Minibinder mutations against a HEPN domain-containing protein

The target is a HEPN domain-containing protein from Bacteroidota.

Target sequence: MKTETEIINLSDAKLRVAEFLLQNNFFDDAYYLGGYSFELCLKAKICKTLDIADFFDFDNTKNRRLPASRNKSKDNLYKSFKVHDYEQLLILSGLYTVFSEKISTDLEFEADWSVVSKWDESLRYSKGVNEMDVKSFMQSIKNIITWLKQYL

Starting binder sequence: ARRRRRPRRRAEDFLREFRSRESRELRKEIVRNRMDQVREAMRTGGGDPEFNRLFARILRYLERLLRELERED

The predicted pose of the binder on its target:
Amino acid sequence: MKTETEIINLSDAKLRVAEFLLQNNFFDDAYYLGGYSFELCLKAKICKTLDIADFFDFDNTKNRRLPASRNKSKDNLYKSFKVHDYEQLLILSGLYTVFSEKISTDLEFEADWSVVSKWDESLRYSKGVNEMDVKSFMQSIKNIITWLKQYL
Amino acid sequence: ARRRRRPRRRAEDFLREFRSRESRELRKEIVRNRMDQVREAMRTGGGDPEFNRLFARILRYLERLLRELERED
Repeated sequence: MKTETEIINLSDAKLRVAEFLLQNNFFDDAYYLGGYSFELCLKAKICKTLDIADFFDFDNTKNRRLPASRNKSKDNLYKSFKVHDYEQLLILSGLYTVFSEKISTDLEFEADWSVVSKWDESLRYSKGVNEMDVKSFMQSIKNIITWLKQYL
Repeated sequence: ARRRRRPRRRAEDFLREFRSRESRELRKEIVRNRMDQVREAMRTGGGDPEFNRLFARILRYLERLLRELERED
């Protein structure tokens, strides 16, 4: 079962593994896990905002209030939140207003976001992200996670 | 003097797209889509009071979020 707290702990663990992989020149793996760590933070915030700690553990918790297999519309709703798009997750997490203000007033944060927001595009086009790009990405993802954690 | 591009041209282009009408409408559509799905789930959920109370709470959150996005217009 994955609660909000367990998702945050998983995010921290993935980021530590990503940093280890980067140090050992496993750039593609570091890139993927670094991006996943931020996605997990956003999903944890969604759980907090909705006050549904195990919102993303649909298959395992079976929402005790209802027979999970009998409501396709409930399944579709939960699946619609299981996205990998950072912007959609930011919106659904309720952070969009503070994010919009931060982007507009903090040039370093905007630069970090411009690096991080390309995560999904790189997966579609490339096998073998280079070392400098991954190092930049990892620093930017850490900066943004630090910002996000103020709201957890 | 002629206007020059700043060293952070990509950042300025990002902010322009981020603030565009198309991006603002897309963000509202993301929320509206989930609101429709919550309403459908409540309508087809068999009338379970606990299910309906939970999903009504989610719907109220999404409604508030949509109003916040609309105020950015």

Every structure and binding effect described here is a computational prediction, not a measurement.

1. Binder loop residue Phe18 rests against target Tyr96, Phe99 and Ser100, while Leu26, in the first helix, has no lasting contact. Would p.Phe18Pro/p.Leu26Phe hurt the binder's grip? Result: No, it is predicted to improve it, and this variant becomes the incumbent, the best design so far. The pose shifts, Pro18 touches only Ser100, and Phe26 reaches target Glu87 and Ile91. The ring plausibly covers surface that leucine missed, though neither mutation is tested alone.

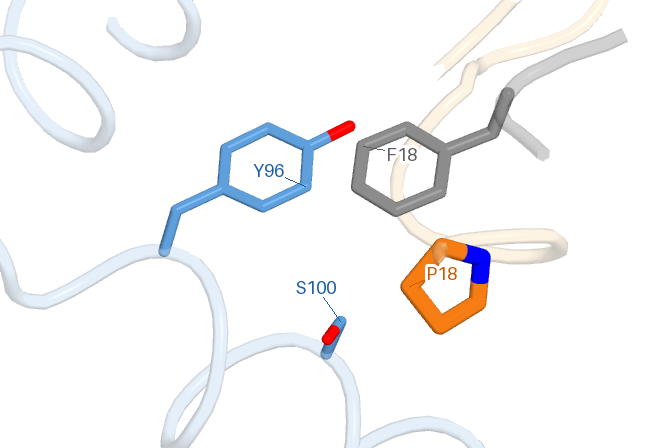
p.Phe18Pro near target Tyr96 and Ser100, with the old binder overlaid on the new pose, the old side chain gray, the new one orange and target residues blue. In every panel, a dashed line is a polar contact in that particular model; only those that persist from model to model count as bonds in the text.

2. Binder Arg9, in the loop, has no stable contact, and Glu72, in the second helix, grazes target Thr97. Following p.Arg9Ala/p.Glu72Arg, how does binding compare with the incumbent's? Result: It is predicted to be comparable, and the incumbent stays. Neither new residue engages the target, suggesting that these peripheral positions contribute little.

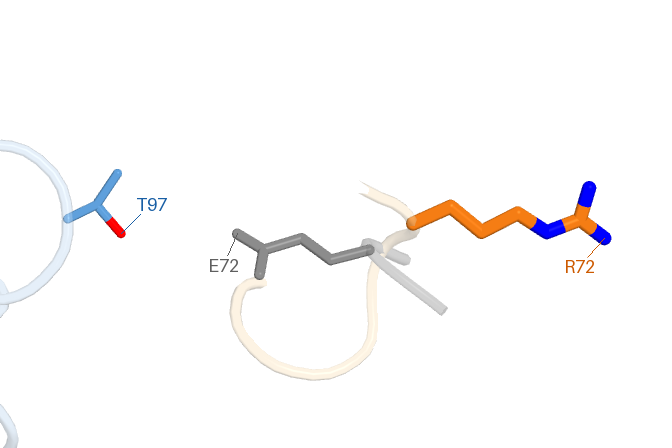
p.Glu72Arg, shown with target Thr97.

3. Binder Arg27, in the first helix, lies against target Ile91 and Tyr96, while Arg9 is free. What happens to affinity with p.Arg9Lys/p.Arg27Lys? Result: Predicted affinity falls, so both are dropped. Lys9 is also free and Lys27 keeps the same neighbours, but binder Leu15 loses a backbone hydrogen bond to target Tyr96. Arginine's flat tip may suit that tyrosine better, though the contacts give no clear explanation.

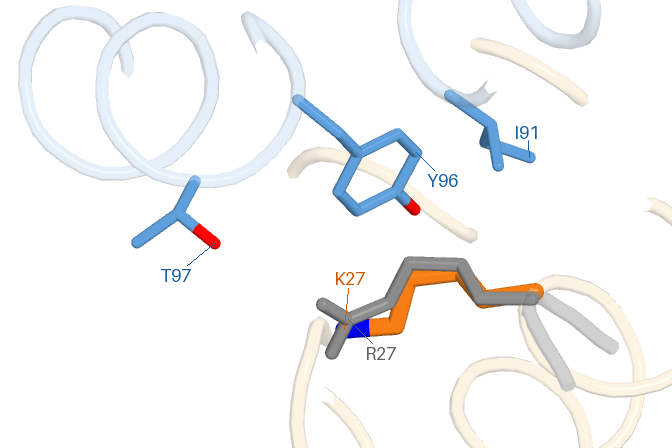
p.Arg27Lys, shown with target Ile91, Tyr96 and Thr97.

4. Binder Val38, in the first helix, touches target Leu77, and Leu54, in the second, touches target Ile52. Would p.Val38Ser/p.Leu54Phe be a step backward? Result: No, the prediction is more like standing still, and the incumbent remains. Ser38 only brushes Leu77, while Phe54 adds target Lys74, Leu77 and Tyr78. Nonpolar contact gained at one position may offset that lost at the other.

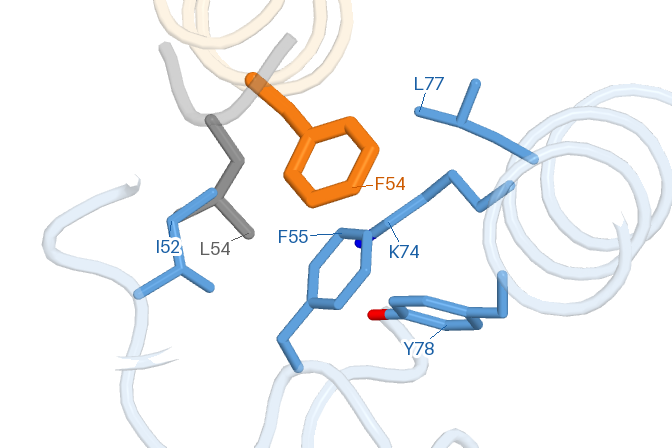
p.Leu54Phe, shown with target Ile52, Phe55, Lys74, Leu77 and Tyr78.

5. In the binder's loop, Arg10 is free and Asp13 skims target Glu87; first-helix Ile30 sits against target Gln88, Ile91 and Leu92. Predict the effect of p.Arg10Lys/p.Asp13Asn/p.Ile30Val on complex formation. Result: It is predicted to be favoured, and all three enter the incumbent. Lys10 stays free, Val30 keeps isoleucine's partners, and Asn13 packs against and hydrogen-bonds to target Trp113. That pairing, along with removing a negative charge near Glu87, could explain the gain.

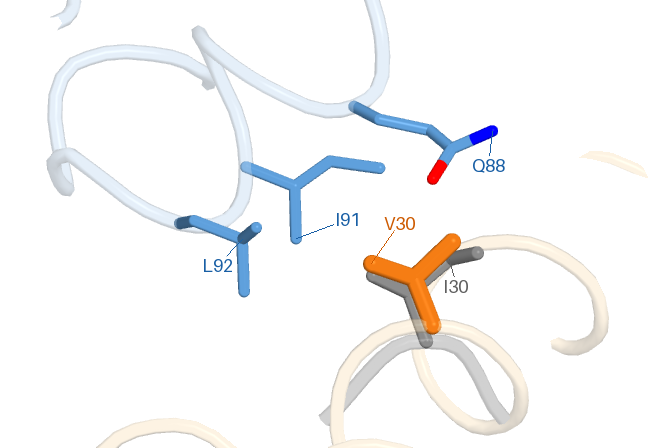
p.Ile30Val, shown with target Gln88, Ile91 and Leu92.

6. Binder loop residue Leu15 nestles among target Leu90, Tyr96, Ser100 and Trp113. First-helix Arg34 touches target Phe81 and Leu92 and hydrogen-bonds to Gln88 and the Ser80 backbone. Claim: p.Leu15Gly/p.Arg34Ile and the incumbent bind about equally. True or false? Result: False; the variant is predicted to bind far worse and is discarded. No reliable pose emerges. Glycine removes a nonpolar side chain and isoleucine cannot make arginine's hydrogen bonds, so either could be responsible.

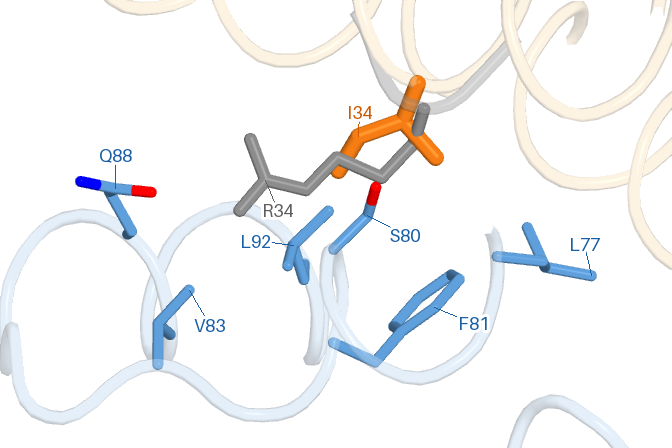
p.Arg34Ile, shown with target Leu77, Ser80, Phe81, Val83, Gln88 and Leu92.

7. Binder loop residue Glu12 grazes target Glu87, second-helix Leu69 has no lasting contact, and Arg34 bonds to target Ser80 and Gln88. Would p.Glu12Lys/p.Arg34Ile/p.Leu69Ala hurt the binder's grip? Result: Yes, predicted binding weakens greatly, and the incumbent stands. Lys12 and Ala69 are free, while Ile34 touches target Ser80, Phe81 and Leu92 without hydrogen bonds. With Leu15 intact this time, suspicion falls on losing Arg34.

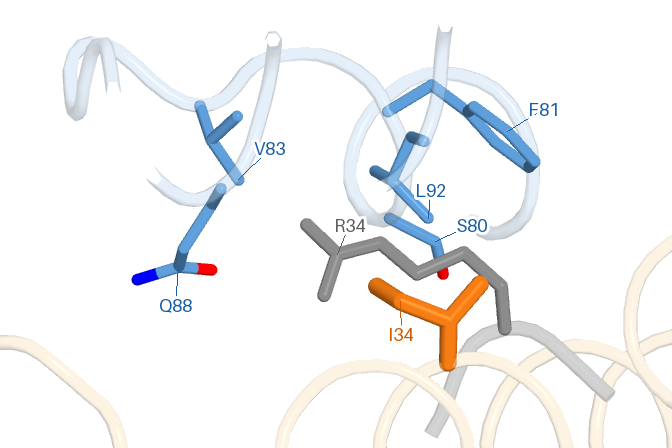
p.Arg34Ile, shown with target Ser80, Phe81, Val83, Gln88 and Leu92.

8. Binder Leu65, in the second helix, just reaches target Ile91, and Arg34 links target Ser80 and Gln88. Following p.Arg34Tyr/p.Leu65Tyr, how does binding compare with the incumbent's? Result: It is predicted to be far worse, and neither mutation is kept. Tyr65 packs against Ile91, and Tyr34 preserves arginine's hydrogen-bond partners. Those bonds alone therefore seem insufficient: arginine's charge or flexibility may matter, or the added rings may disturb the fit.

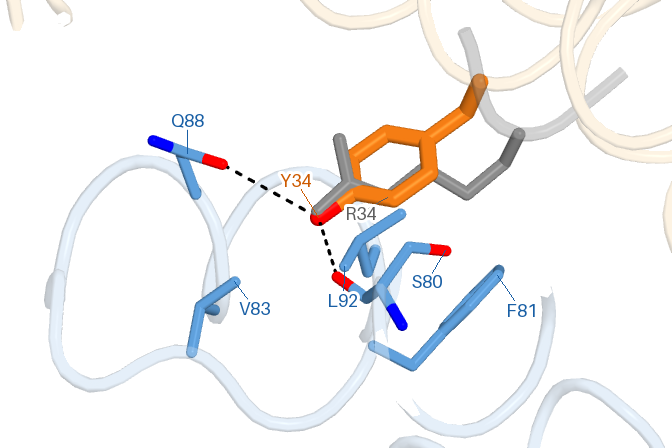
p.Arg34Tyr, shown with target Ser80, Phe81, Val83, Gln88 and Leu92.

9. Binder Phe26 covers target Glu87, Gln88 and Ile91. Second-helix Tyr61 rests on target Thr49 and Leu50 and hydrogen-bonds to the backbone of Leu92 and Gly94. What happens to affinity with p.Phe26Leu/p.Tyr61Phe? Result: Predicted affinity falls sharply, leaving the incumbent in place. Leu26 loses touch with the target, and Phe61 stays packed but lacks the hydroxyl for those bonds. Both losses plausibly contribute.

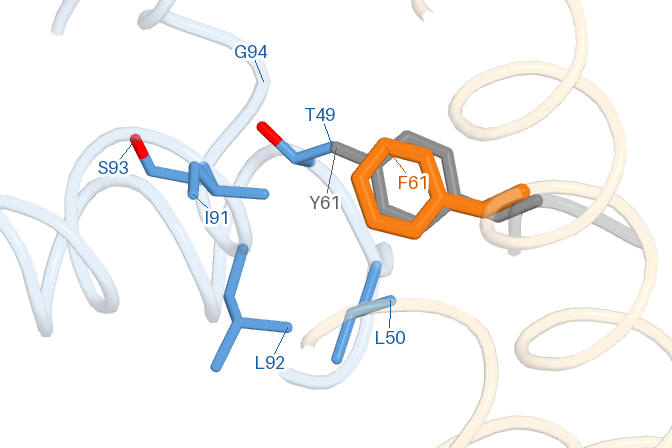
p.Tyr61Phe, shown with target Thr49, Leu50, Ile91, Leu92, Ser93 and Gly94.

10. The binder's Phe55, in the second helix, contacts target Lys74 and Leu77, while Arg34 bonds to target Ser80 and Gln88. Would p.Arg34Met/p.Phe55Trp be a step backward? Result: Yes, predicted binding worsens markedly, and the pair is set aside. The pose moves, Met34 packs without hydrogen bonds, and Trp55 trades Lys74 for target Ser73. A long neutral chain may be a poor substitute for arginine, although tryptophan's bulk could also displace the binder.

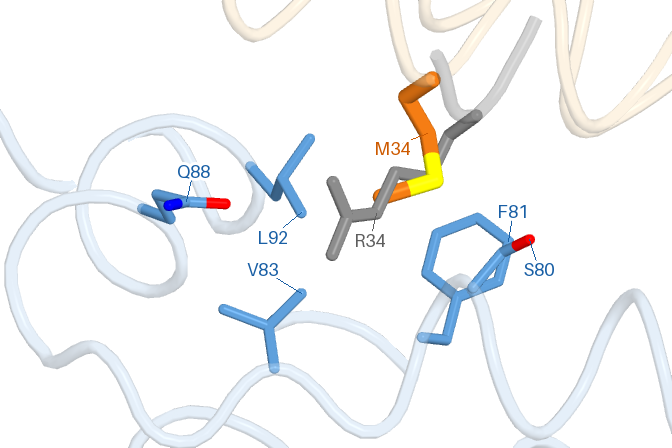
p.Arg34Met, shown with target Ser80, Phe81, Val83, Gln88 and Leu92.

11. Binder Ile58, in the second helix, meets target Leu50 and Ile52, and Phe26 covers target Glu87, Gln88 and Ile91. Predict the effect of p.Phe26Arg/p.Ile58Phe on complex formation. Result: It is predicted to be strongly disfavoured, so the incumbent stays. The pose changes, and Arg26 finds no lasting partner, even in Glu87. Phe58 keeps Leu50 but exchanges Ile52 for target Phe55 and Phe81. Losing the ring at position 26 is a likely cost, and crowding at 58 a possible one.

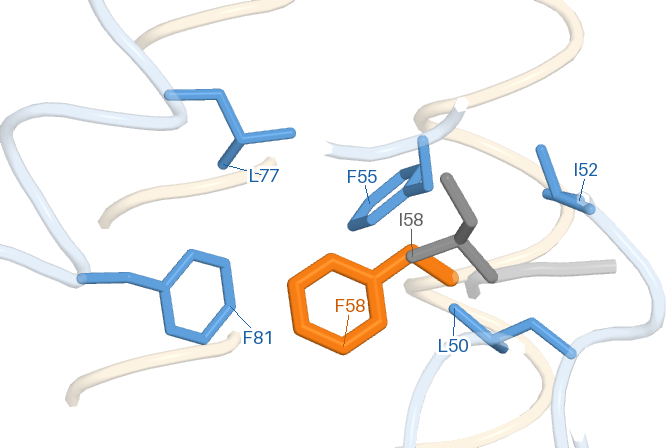
p.Ile58Phe, shown with target Leu50, Ile52, Phe55, Leu77 and Phe81.

12. Binder loop residue Phe14 leans on target Glu87, Arg34 bonds to target Ser80 and Gln88, and Tyr61 bonds to the backbone of target Leu92 and Gly94. Claim: p.Phe14Met/p.Arg34Ser/p.Tyr61Trp and the incumbent bind about equally. True or false? Result: False; predicted binding is much weaker, and none is retained. The Met14 backbone bonds to target Tyr96, Ser34 scarcely reaches Ser80 and Leu92, and Trp61 loses the Gly94 bond. Serine is probably too short to fill arginine's place, though the other mutations may share the cost.

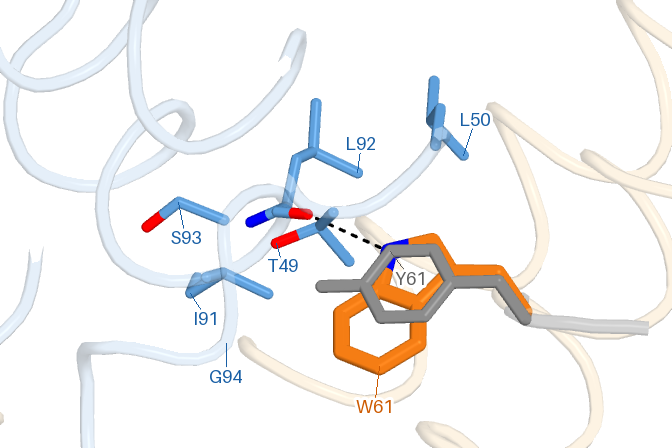
p.Tyr61Trp, shown with target Thr49, Leu50, Ile91, Leu92, Ser93 and Gly94.

13. Binder Phe51, in the second helix, contacts target Leu66 and Lys74, while Phe14 leans on target Glu87. Would p.Phe14Tyr/p.Phe51Met hurt the binder's grip? Result: No, it is predicted to improve it, and the variant becomes the incumbent. Tyr14 hydrogen-bonds through its backbone to target Glu87 and Tyr96, whereas Met51 only brushes target Lys74 and Tyr78. The loop may be better seated, but the contacts show no role for the new hydroxyl, and neither mutation can be credited alone.

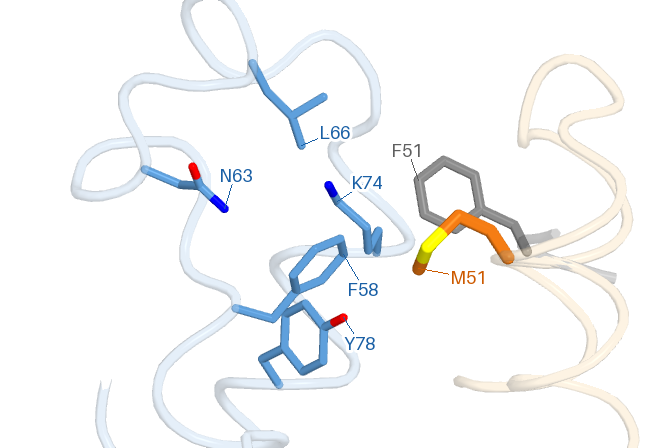
p.Phe51Met, shown with target Phe58, Asn63, Leu66, Lys74 and Tyr78.

14. Binder Glu40, in the first helix, touches target Ser73, and Ile58 now meets target Leu50, Ile52 and Phe55. Following p.Glu40Arg/p.Ile58Val, how does binding compare with the incumbent's? Result: It is predicted to be worse, and both are dropped. Arg40 makes no lasting contact, and Val58 keeps Leu50 but swaps its other partners for target Leu77 and Phe81. The shorter chain may fill this nonpolar patch less well, and losing Ser73 may add to the cost.

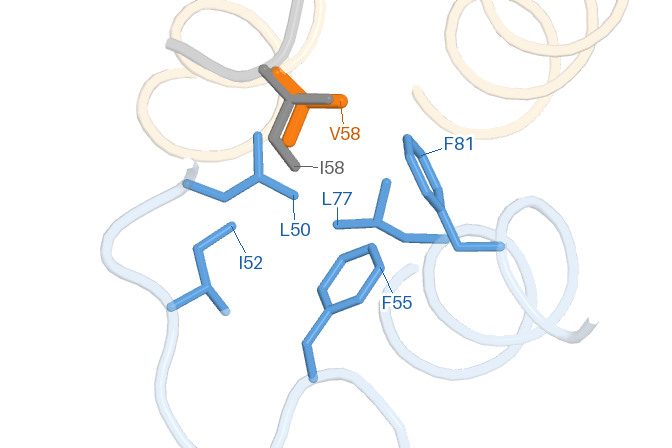
p.Ile58Val, shown with target Leu50, Ile52, Phe55, Leu77 and Phe81.

15. Binder Arg34 bonds to target Ser80 and Gln88 and packs against Ser80, Phe81 and Leu92; Ile58 meets target Leu50, Ile52 and Phe55. What happens to affinity with p.Arg34Pro/p.Ile58Val? Result: Predicted affinity falls, and the incumbent remains. Pro34 touches Ser80 and Phe81 without hydrogen bonds, and Val58 again loses Ile52 and Phe55. Both losses may count, and proline can also strain a helix.

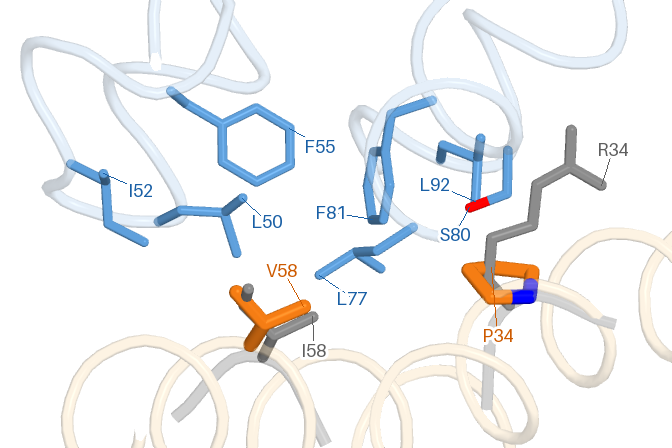
p.Arg34Pro/p.Ile58Val, shown with target Leu50, Ile52, Phe55, Leu77, Ser80, Phe81 and Leu92.

16. Binder loop residue Glu17 has no stable contact, while Arg34 links target Ser80 and Gln88. Would p.Glu17Asn/p.Arg34Pro be a step backward? Result: Yes, predicted binding worsens, and the incumbent is kept. Asn17 is also free and Pro34 touches only target Phe81, making position 34 the likelier cause. The contacts do not explain why the proline variants lose less ground than earlier replacements there.

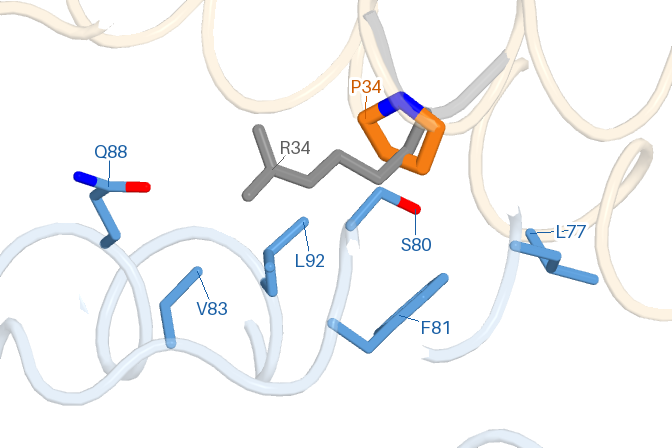
p.Arg34Pro, shown with target Leu77, Ser80, Phe81, Val83, Gln88 and Leu92.

The best design comes from round 13 and carries p.Arg10Lys/p.Asp13Asn/p.Phe14Tyr/p.Phe18Pro/p.Leu26Phe/p.Ile30Val/p.Phe51Met. It is predicted to bind far better than the starting binder, with a confidently modelled interface.

Final binder sequence: ARRRRRPRRKAENYLREPRSRESREFRKEVVRNRMDQVREAMRTGGGDPEMNRLFARILRYLERLLRELERED

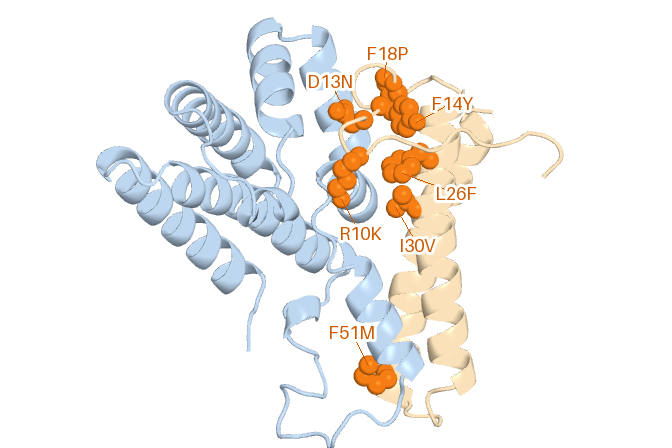
The final complex, with the target pale blue, the binder pale orange and side chains that differ from the start as orange spheres.

Because mutations always came in groups, each preference is an inference. In the binder's first helix, the predictions favour arginine at 34, packing against target Phe81 and Leu92 while bonding to Gln88 and the Ser80 backbone; every variant replacing it fares worse. They also favour phenylalanine at 26 and valine at 30 over target Gln88 and Ile91 and, more tentatively, arginine at 27 beside Tyr96.

In the second helix, they favour isoleucine at 58 against target Leu50, Ile52 and Phe55, and tyrosine at 61, bonding to the backbone of target Leu92 and Gly94. In the loop, they favour asparagine at 13 by target Trp113, tyrosine at 14 with its backbone bonded to the target, and leucine at 15 against target Leu90, Tyr96 and Trp113.

Binder positions 9 and 72 appear to allow some variation. The predictions argue against replacing Arg34, giving up the ring at 26 or the hydroxyl at 61, stripping the side chain from 15, or making 58 larger or smaller.